# A nanobody against a putative quinol monooxygenase

The surface this binder covers runs from a helical stretch of the target onto neighbouring strands near either end of its chain, mixing hydrophobic side chains with polar ones. The target is a putative quinol monooxygenase from Pseudomonas, and the binder is a nanobody that meets it with all three CDR loops. Every structure and outcome here is a model's prediction, untested by experiment.

Target sequence: MNSTHLTVIRAQSDCAERLGVRLHDLLAPARAQAGCLGFEIRQAADDPMAWWLSGTWGSPGAMQQYFAAPWLQRVLDQALAEGLIGSLACPEQAA

Starting binder: QVQLQESGGGLVQAGGSLRLSCAVSGSGLIIINVDWYRQAPGKQRELVASLFFYWITRYADSVKGRFTITRDNAKNTVYLQMNSLKPEDTAVYYCHANIFLDGSDTGFKNYWGQGTQVTVSS

Predicted complex (target, then binder):
Amino acid sequence: MNSTHLTVIRAQSDCAERLGVRLHDLLAPARAQAGCLGFEIRQAADDPMAWWLSGTWGSPGAMQQYFAAPWLQRVLDQALAEGLIGSLACPEQAA
Amino acid sequence: QVQLQESGGGLVQAGGSLRLSCAVSGSGLIIINVDWYRQAPGKQRELVASLFFYWITRYADSVKGRFTITRDNAKNTVYLQMNSLKPEDTAVYYCHANIFLDGSDTGFKNYWGQGTQVTVSS
Repeated sequence: MNSTHLTVIRAQSDCAERLGVRLHDLLAPARAQAGCLGFEIRQAADDPMAWWLSGTWGSPGAMQQYFAAPWLQRVLDQALAEGLIGSLACPEQAA
Repeated sequence: QVQLQESGGGLVQAGGSLRLSCAVSGSGLIIINVDWYRQAPGKQRELVASLFFYWITRYADSVKGRFTITRDNAKNTVYLQMNSLKPEDTAVYYCHANIFLDGSDTGFKNYWGQGTQVTVSS
């Protein structure tokens, strides 16, 4: 049973492009992880400060491994240390 | 079904400490991010602390250095340690979480607790 998790990461002022570059470092390791059925990073069309991460996982265990992944932590910690992230949120998903 | 229940609120003198708990009921839960919000009378609800992706903590400027958010995954419980409390911290405190119920096809949903009152006397 497939599960999709959405994350919105909003950039600090004037950091949208730099944030996008850092977040794209997630693509290869996420897509290579066992149980990943898809992983996408998109800049919101109506809000260039907002970056959407969308991961689809084949099991709850695969999702939990993603959330705990050291490569995810390294990329996000780097973006935070560079002052690129204004906020993070997980939007609700429609049934 | 998923329910969030806050506890640990009460009356405390300025300079004191409280630890709030948010117990998440349900089985097979994946709790990704947890937030604490507060709402003082006549004011809008404001974000106080956030624990995102198990390790990313964010705090409102008014509470940095005084409040700490943590979680205990074995107990499905989230904590807010509040030190050096000020009268301005008086509010109803709400937990909020993004939760997936294993075996559900509803996806991740955001849930709110009912709130716990914190009153800090001068």

Numbering is sequential along each chain and follows no antibody scheme. Each step makes one or more swaps in the current lead, the best design so far.

## Step 1: Ile30 to Thr, Phe53 to Val, Phe108 to Trp

Problem: Imagine the starting binder with these three swaps. How does its affinity compare?

Solution: Predicted affinity is lower, so the swaps are dropped. In CDR1, position 30 trades packing against the target's Pro60 and Gln64 for a hydrogen bond to Gln64. In CDR2, Val53 keeps target Phe67 but loses Thr7 and Leu76. In CDR3, Trp108 bonds to target Ser3 but leaves Phe67. Lost hydrophobic packing may outweigh the new bonds.

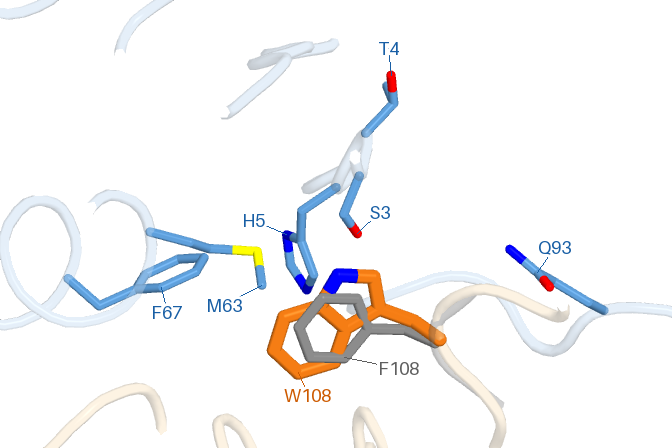
Phe108 to Trp near target Ser3, His5 and Met63, with the old side chain gray, the new one orange and target residues blue. The close-ups each come from a single predicted structure, whose polar contacts are dashed; the text counts only contacts that most of the models share.

## Step 2: Ile56 to Val

Problem: After this CDR2 swap, how well does the binder bind?

Solution: Probably better, and Val56 is carried forward. Ile56 touches the target's Leu76, Leu80 and Leu88, whereas Val56 keeps only Leu76. Binder Trp55 lets go of target Leu72, Leu76 and Asp77, and joins binder Tyr54 against Ala68, while binder Ile30 reaches Phe67. The smaller side chain may let the loop settle differently, though the contacts alone do not explain the gain.

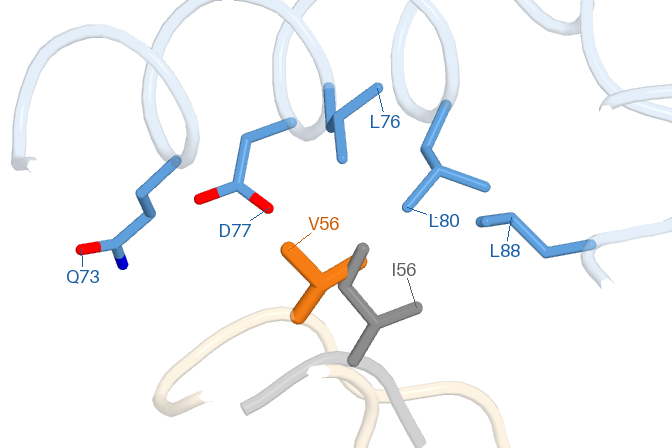
Ile56 to Val near target Leu76, Leu80 and Leu88.

## Step 3: Tyr54 to Arg, Trp55 to Ser

Problem: Is replacing these two CDR2 aromatics a good idea or a bad one?

Solution: A good idea, as predicted affinity rises, and both swaps join the current lead. Arg54 gives up tyrosine's contact with target Phe67 but stays against Ala68 and hydrogen-bonds to its backbone. Where Trp55 rests on target Ala68 and Gln73, Ser55 bonds to Gln73 through backbone and side chain. This part of the helix seems to suit polar partners, although neither swap can be credited alone.

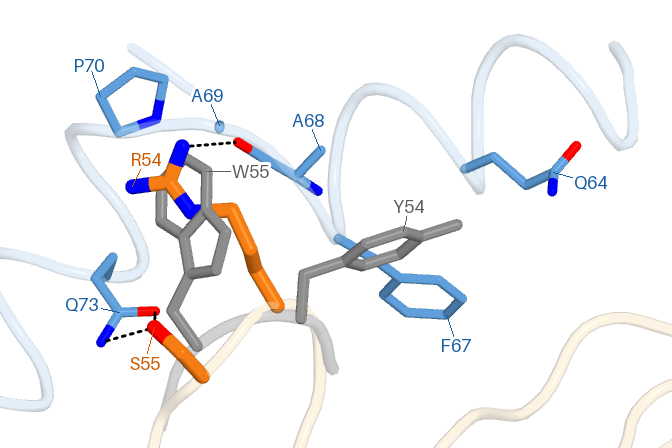
Tyr54 to Arg and Trp55 to Ser near target Phe67, Ala68 and Gln73.

## Step 4: Arg54 to Pro, Val56 to Ile

Problem: Is this pair likely to strengthen binding?

Solution: No, it probably weakens it, and the current lead stands. Pro54 nestles against the target's Phe67, Ala68, Leu72 and Gln73 but cannot donate a hydrogen bond as arginine does. Ile56 exchanges target Gln73 for Leu80. Binder Ser55 loses its side-chain bond to Gln73, and binder Phe53 leaves Leu76, suggesting a less favorable loop position.

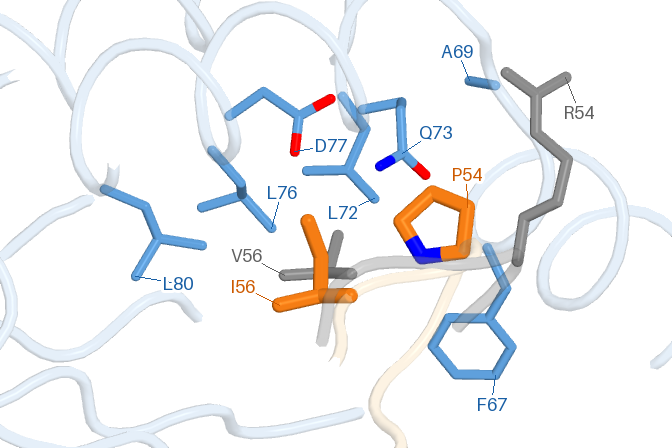
Arg54 to Pro and Val56 to Ile near target Phe67, Gln73 and Leu76.

## Step 5: Phe52 to Trp, Phe53 to Ile

Problem: Do these CDR2 swaps make a worse binder than the current lead?

Solution: Yes, it is predicted to bind far worse, so both are discarded. Phe53 spans the target's His5, Phe67, Leu72, Leu76 and Cys90, while Ile53 reaches only Phe67. Trp52 keeps target Leu88 but shifts from Ala89 and Cys90 toward Ile85 and Ser87. The two phenylalanines plausibly fill the space between helix and strands better than these replacements.

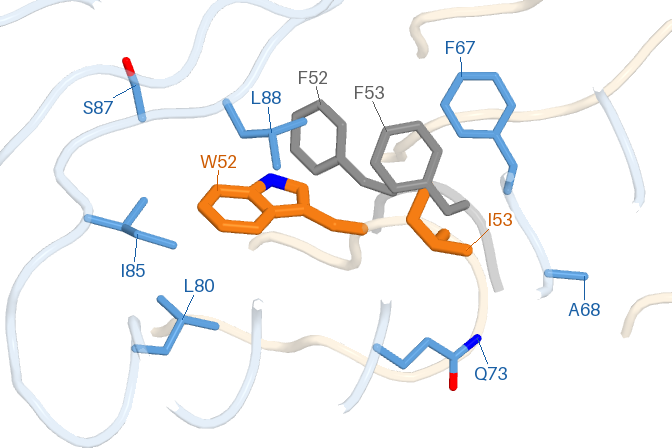
Phe52 to Trp and Phe53 to Ile near target Phe67, Ile85 and Leu88.

## Step 6: Ile30 to Asp, Ser55 to Ile

Problem: How do these swaps look for binding?

Solution: Very poor: predicted binding deteriorates sharply, and neither is kept. The model cannot place the binder reliably, so only the old contacts can guide us. Asp30 brings a charge where isoleucine lies against the target's Pro60, Gln64 and Phe67, and Ile55 lacks the hydroxyl that bonds to target Gln73. Either could be costly.

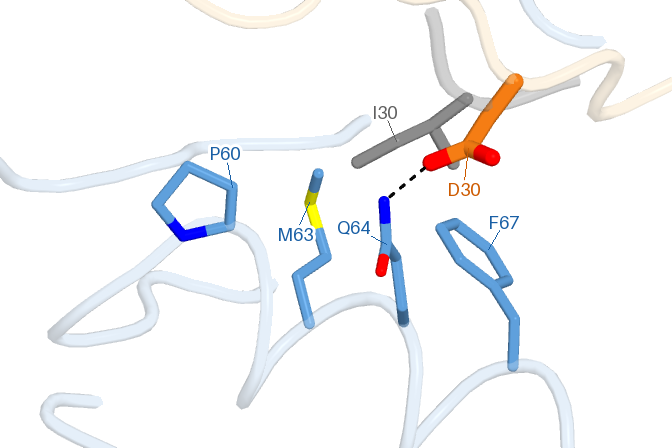
Ile30 to Asp near target Pro60, Gln64 and Phe67.

## Step 7: Arg54 to Tyr, Thr106 to Asn

Problem: Picture the current lead with only these swaps. How does its affinity compare?

Solution: The model expects lower affinity, and both are set aside. Tyr54 bonds to target Gln64 and touches Phe67 and Ala68, but arginine's bond to the Ala68 backbone goes, as does binder Ser55's backbone bond to Gln73. In CDR3, Asn106 makes a backbone bond with target Ala95, which threonine only grazes. The new bonds apparently do not compensate.

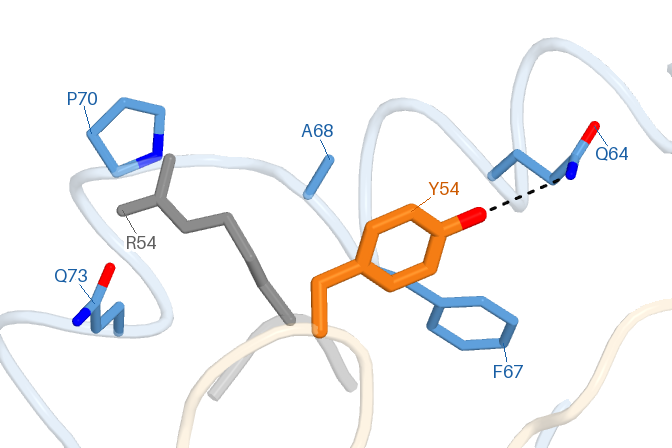
Arg54 to Tyr near target Gln64, Phe67 and Ala68.

## Step 8: Arg58 to Leu

Problem: With this CDR2 swap made, how well does the binder bind?

Solution: Probably about as well as before, so Arg58 stays. Arginine leans on the target's Leu80 and hydrogen-bonds to the Gly86 backbone. Leucine forfeits that bond but adds packing against Ser87 and Leu88, which looks like an even trade.

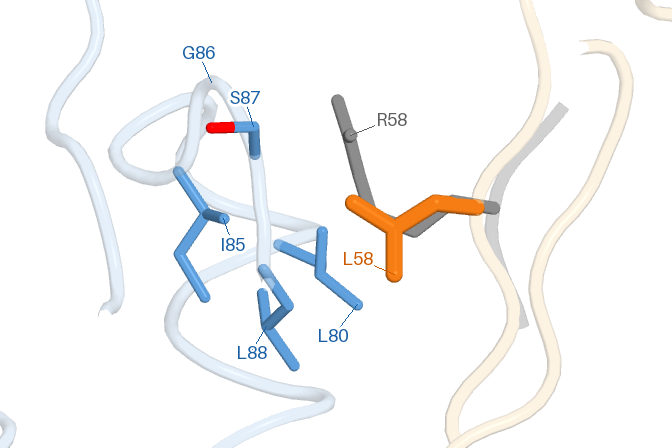
Arg58 to Leu near target Leu80, Gly86 and Leu88.

## Step 9: Phe53 to Thr, Asp105 to Trp, Asn110 to Phe

Problem: Good idea or bad idea for binding?

Solution: A bad one; predicted binding drops steeply, and all three are rejected. No dependable docked structure emerges. Thr53 is small and polar for the largely hydrophobic patch that Phe53 covers. CDR3 meanwhile gains bulky rings at position 105, which only brushes target Ala95, and at 110, which bonds to target Glu92. The blame cannot be divided.

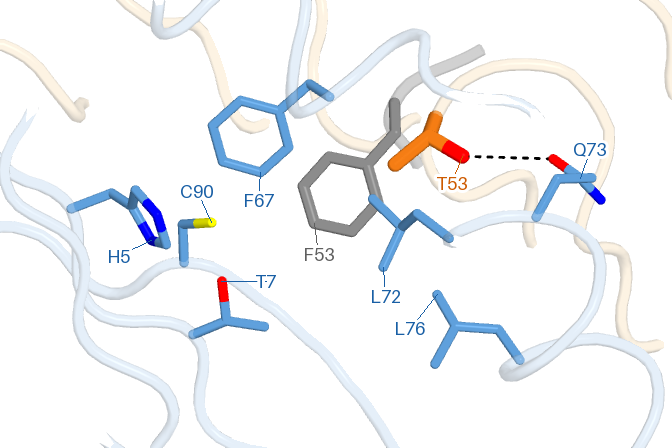
Phe53 to Thr near target Phe67, Leu72 and Leu76.

## Step 10: Asp105 to Ser

Problem: Is this CDR3 swap likely to strengthen binding?

Solution: No, it probably weakens it greatly, so Asp105 remains. The aspartate merely skims the target's Ala95, yet with serine the binder's placement becomes uncertain. Contacts do not explain this; perhaps the aspartate helps shape its own loop.

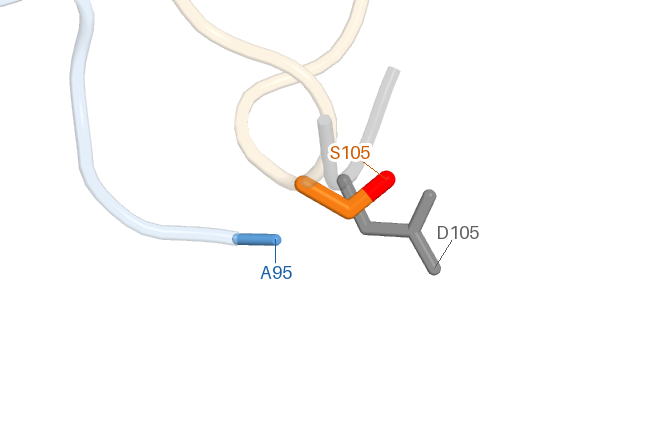
Asp105 to Ser near target Ala95.

## Step 11: Phe100 to Leu

Problem: Does this CDR3 swap leave a worse binder than the current lead?

Solution: Yes, much worse by prediction, and Phe100 is retained. Its ring rests on the target's Met63, and the leucine version yields no trustworthy complex. Since leucine is also hydrophobic, the ring's size or flatness may be what counts.

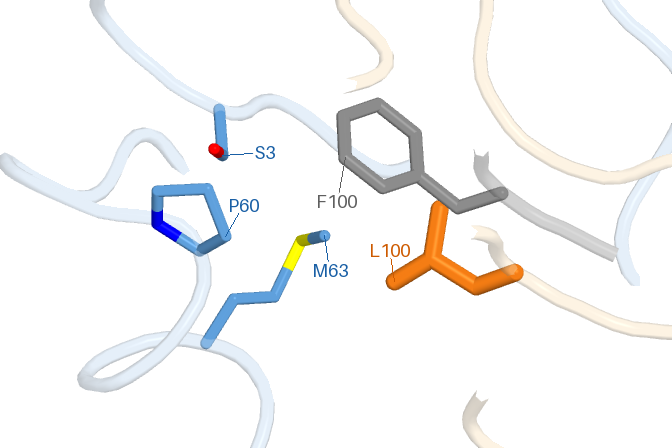
Phe100 to Leu near target Ser3, Pro60 and Met63.

## Step 12: Ser55 to Asn, Ser104 to Asn, Asn110 to Thr

Problem: How does this polar trio look for binding?

Solution: Unremarkable, with predicted binding about unchanged, and none is adopted. Asn55 keeps the backbone bond to target Gln73 but lacks serine's side-chain bond. Position 104 loses its faint contact with target Ala95. Thr110 preserves the contacts with target Glu92 and adds a side-chain bond to it. Small gains and losses may cancel.

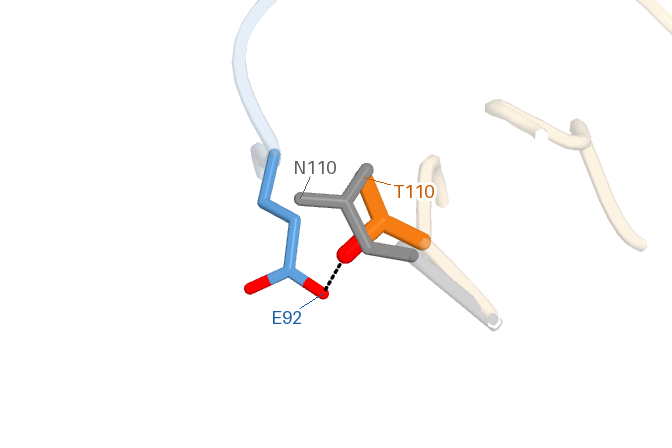
Asn110 to Thr beside target Glu92.

## Step 13: Ser55 to Thr

Problem: Suppose this swap is the only difference from the current lead. How does affinity compare?

Solution: Computed affinity is far lower, so Ser55 stays. Serine hydrogen-bonds to the target's Gln73, and although threonine also has a hydroxyl, the model finds no convincing fit. Branching next to the backbone may be the trouble: isoleucine shares it, while the tolerated asparagine and the original tryptophan do not.

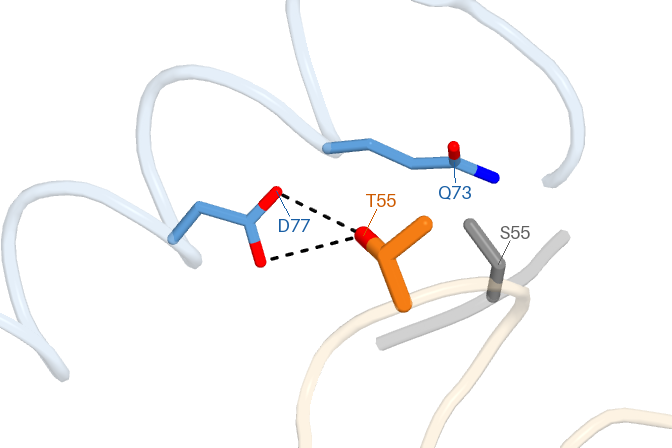
Ser55 to Thr near target Gln73 and Asp77.

## Step 14: Arg54 to Asp

Problem: After this charge reversal, how well does the binder bind?

Solution: Probably far less well, and Arg54 is kept. Asp54 still touches target Ala68, but its carboxylate cannot donate a hydrogen bond to that residue's backbone. Binder Ser55 also loses its backbone bond to Gln73. A negative charge facing backbone carbonyls could add to the cost.

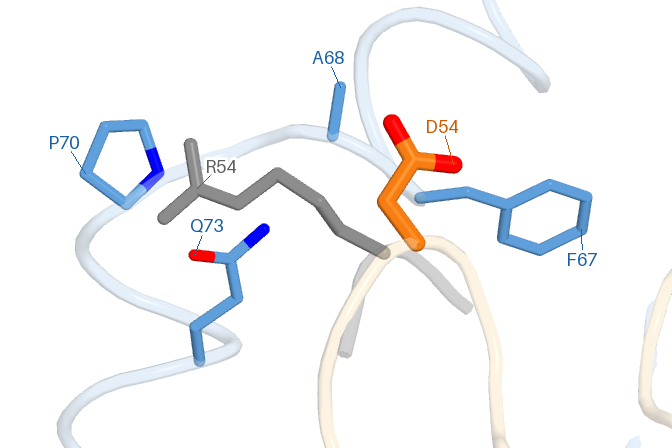
Arg54 to Asp near target Phe67, Ala68 and Gln73.

## Step 15: Arg54 to Tyr, Phe108 to His

Problem: Is this combination a good idea or a bad one?

Solution: A bad idea, with a large predicted drop, and the current lead holds. Tyr54 again exchanges the bond to target Ala68 for one to Gln64. His108 keeps phenylalanine's contacts with target His5, Met63 and Gln93 and adds a bond to the Thr4 backbone. However, the binder's Ile32, Phe52 and Phe53 all lose target Cys90, suggesting that the hydrophobic center loosens.

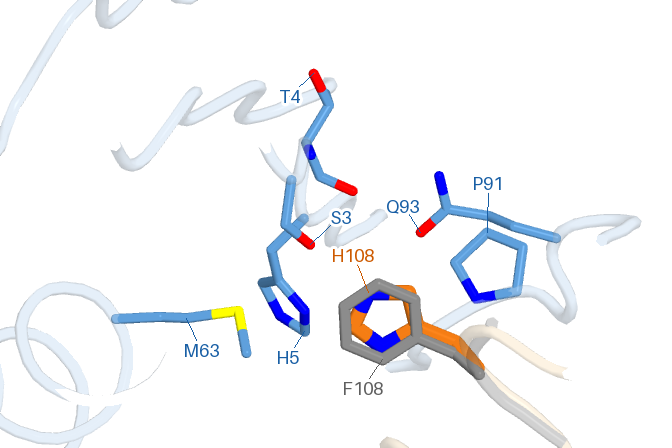
Phe108 to His near target Thr4, His5, Met63 and Gln93.

## Step 16: Arg58 to Leu, Leu101 to Arg, Phe108 to Ser

Problem: Are these swaps likely to strengthen binding?

Solution: Yes, the model expects so, and all three enter the current lead. Leu58 lies against the target's Leu80 and Leu88, giving up the Gly86 bond. Position 101 has no lasting target contact before or after. Ser108 abandons phenylalanine's packing and its backbone bond with target Gln93, only grazing His5 and Glu92. Meanwhile binder Asn98 bonds to His5, and binder Phe53 moves from His5 to Thr7. Since Leu58 alone is about neutral, the gain presumably involves one or both CDR3 swaps.

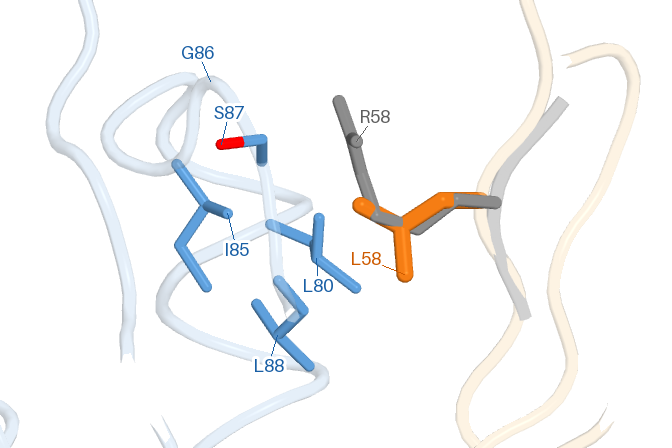
Arg58 to Leu near target Leu80, Ser87 and Leu88.

## Step 17: Arg54 to Thr, Leu58 to Thr, Ser104 to Gly

Problem: Is the binder worse after these swaps than the current lead?

Solution: Yes, it is modelled to bind worse, and they are dropped. Arg54 now shares a backbone bond with target Phe67 and rests on Ala68; Thr54 bonds to that backbone through its side chain and touches Gln73 instead of Ala68. Thr58 keeps target Leu80 but loses Leu88, and binder Phe53 leaves Thr7. Position 104 stays clear of the target, so thinner CDR2 packing is a plausible cause.

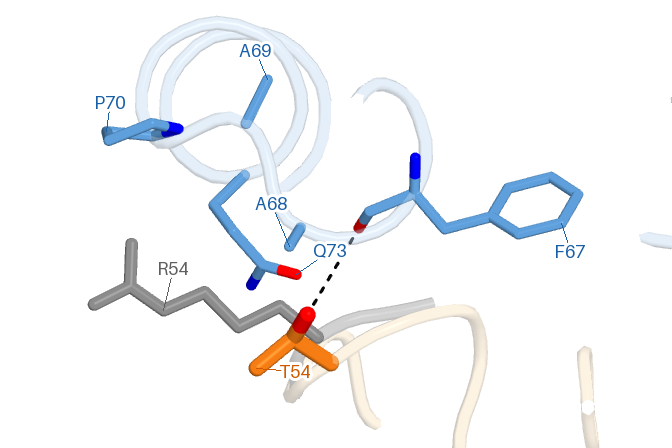
Arg54 to Thr near target Phe67, Ala68 and Gln73.

## Step 18: Ser104 to Asn

Problem: How does this CDR3 swap look for binding?

Solution: Unremarkable; predicted binding holds steady, and Ser104 stays. Neither side chain makes sustained contact with the target, so one small polar residue seems to serve as well as the other.

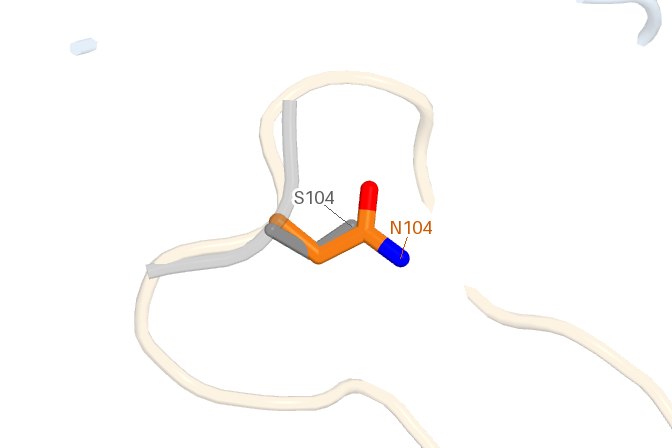
Ser104 to Asn, with no target residue close enough to be drawn.

## Step 19: Lys109 to Asn

Problem: Imagine the current lead with just this CDR3 swap. How does its affinity compare?

Solution: Expected affinity is lower, so Lys109 remains. Lysine only brushes the target's Glu92, and asparagine brushes Glu92 and Gln93. The swap removes a positive charge near an acidic residue, and binder Asn98 loses its bond to target His5. Either might outweigh the packing that binder Ile32 and Phe53 regain.

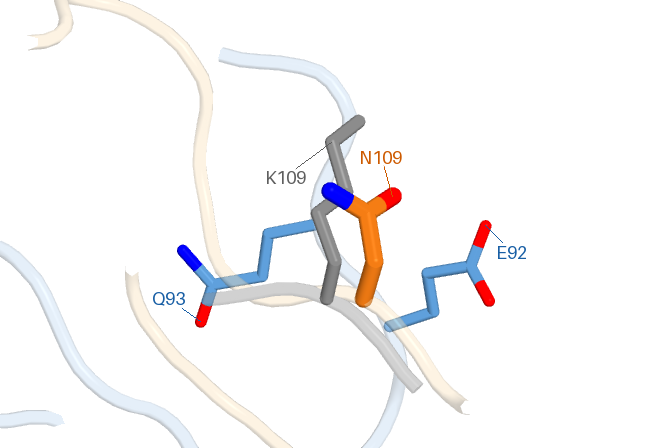
Lys109 to Asn near target Glu92 and Gln93.

## The resulting design

The best design comes from step 16 and carries Tyr54 to Arg, Trp55 to Ser, Ile56 to Val, Arg58 to Leu, Leu101 to Arg and Phe108 to Ser. It is predicted to bind far better than the start, with a confidently modelled interface.

Final binder: QVQLQESGGGLVQAGGSLRLSCAVSGSGLIIINVDWYRQAPGKQRELVASLFFRSVTLYADSVKGRFTITRDNAKNTVYLQMNSLKPEDTAVYYCHANIFRDGSDTGSKNYWGQGTQVTVSS

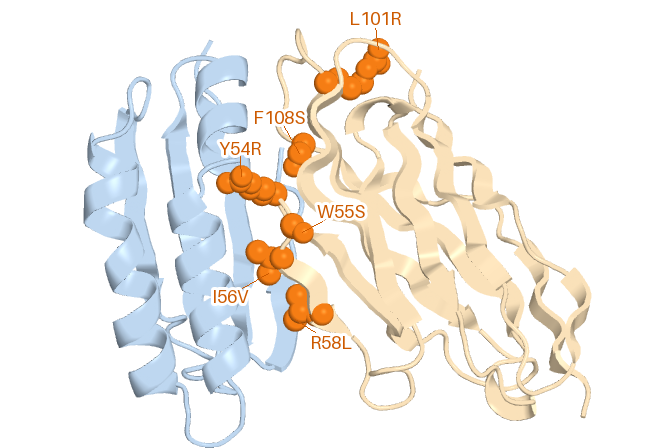
The whole final complex, with the target pale blue, the binder pale orange and side chains that differ from the start as orange spheres.

## What this target wants from a binder

The predictions favor a hydrophobic center. Binder Phe53 covers the target's Phe67, Leu72, Leu76 and Cys90, Phe52 lies along Leu88 to Cys90, and Ile30 and Ile32 flank Phe67. Position 100 appears to need its aromatic ring against target Met63.

Along the target helix, the predictions favor arginine at binder position 54, an unbranched polar residue at 55 facing Gln73, and valine over isoleucine at 56. Position 58 accepts leucine or arginine beside target Leu80. In CDR3, Asn98 and Asn110 supply hydrogen bonds to the target's His5, Cys90 and Glu92, while 104 tolerates asparagine and 108 needs no large ring.

The predictions argue against aspartate at 54, threonine at 55, leucine at 100 and, on evidence from combined swaps only, shrinking Phe53. They also favor leaving Asp105 and Lys109 in place, even though both hardly reach the target.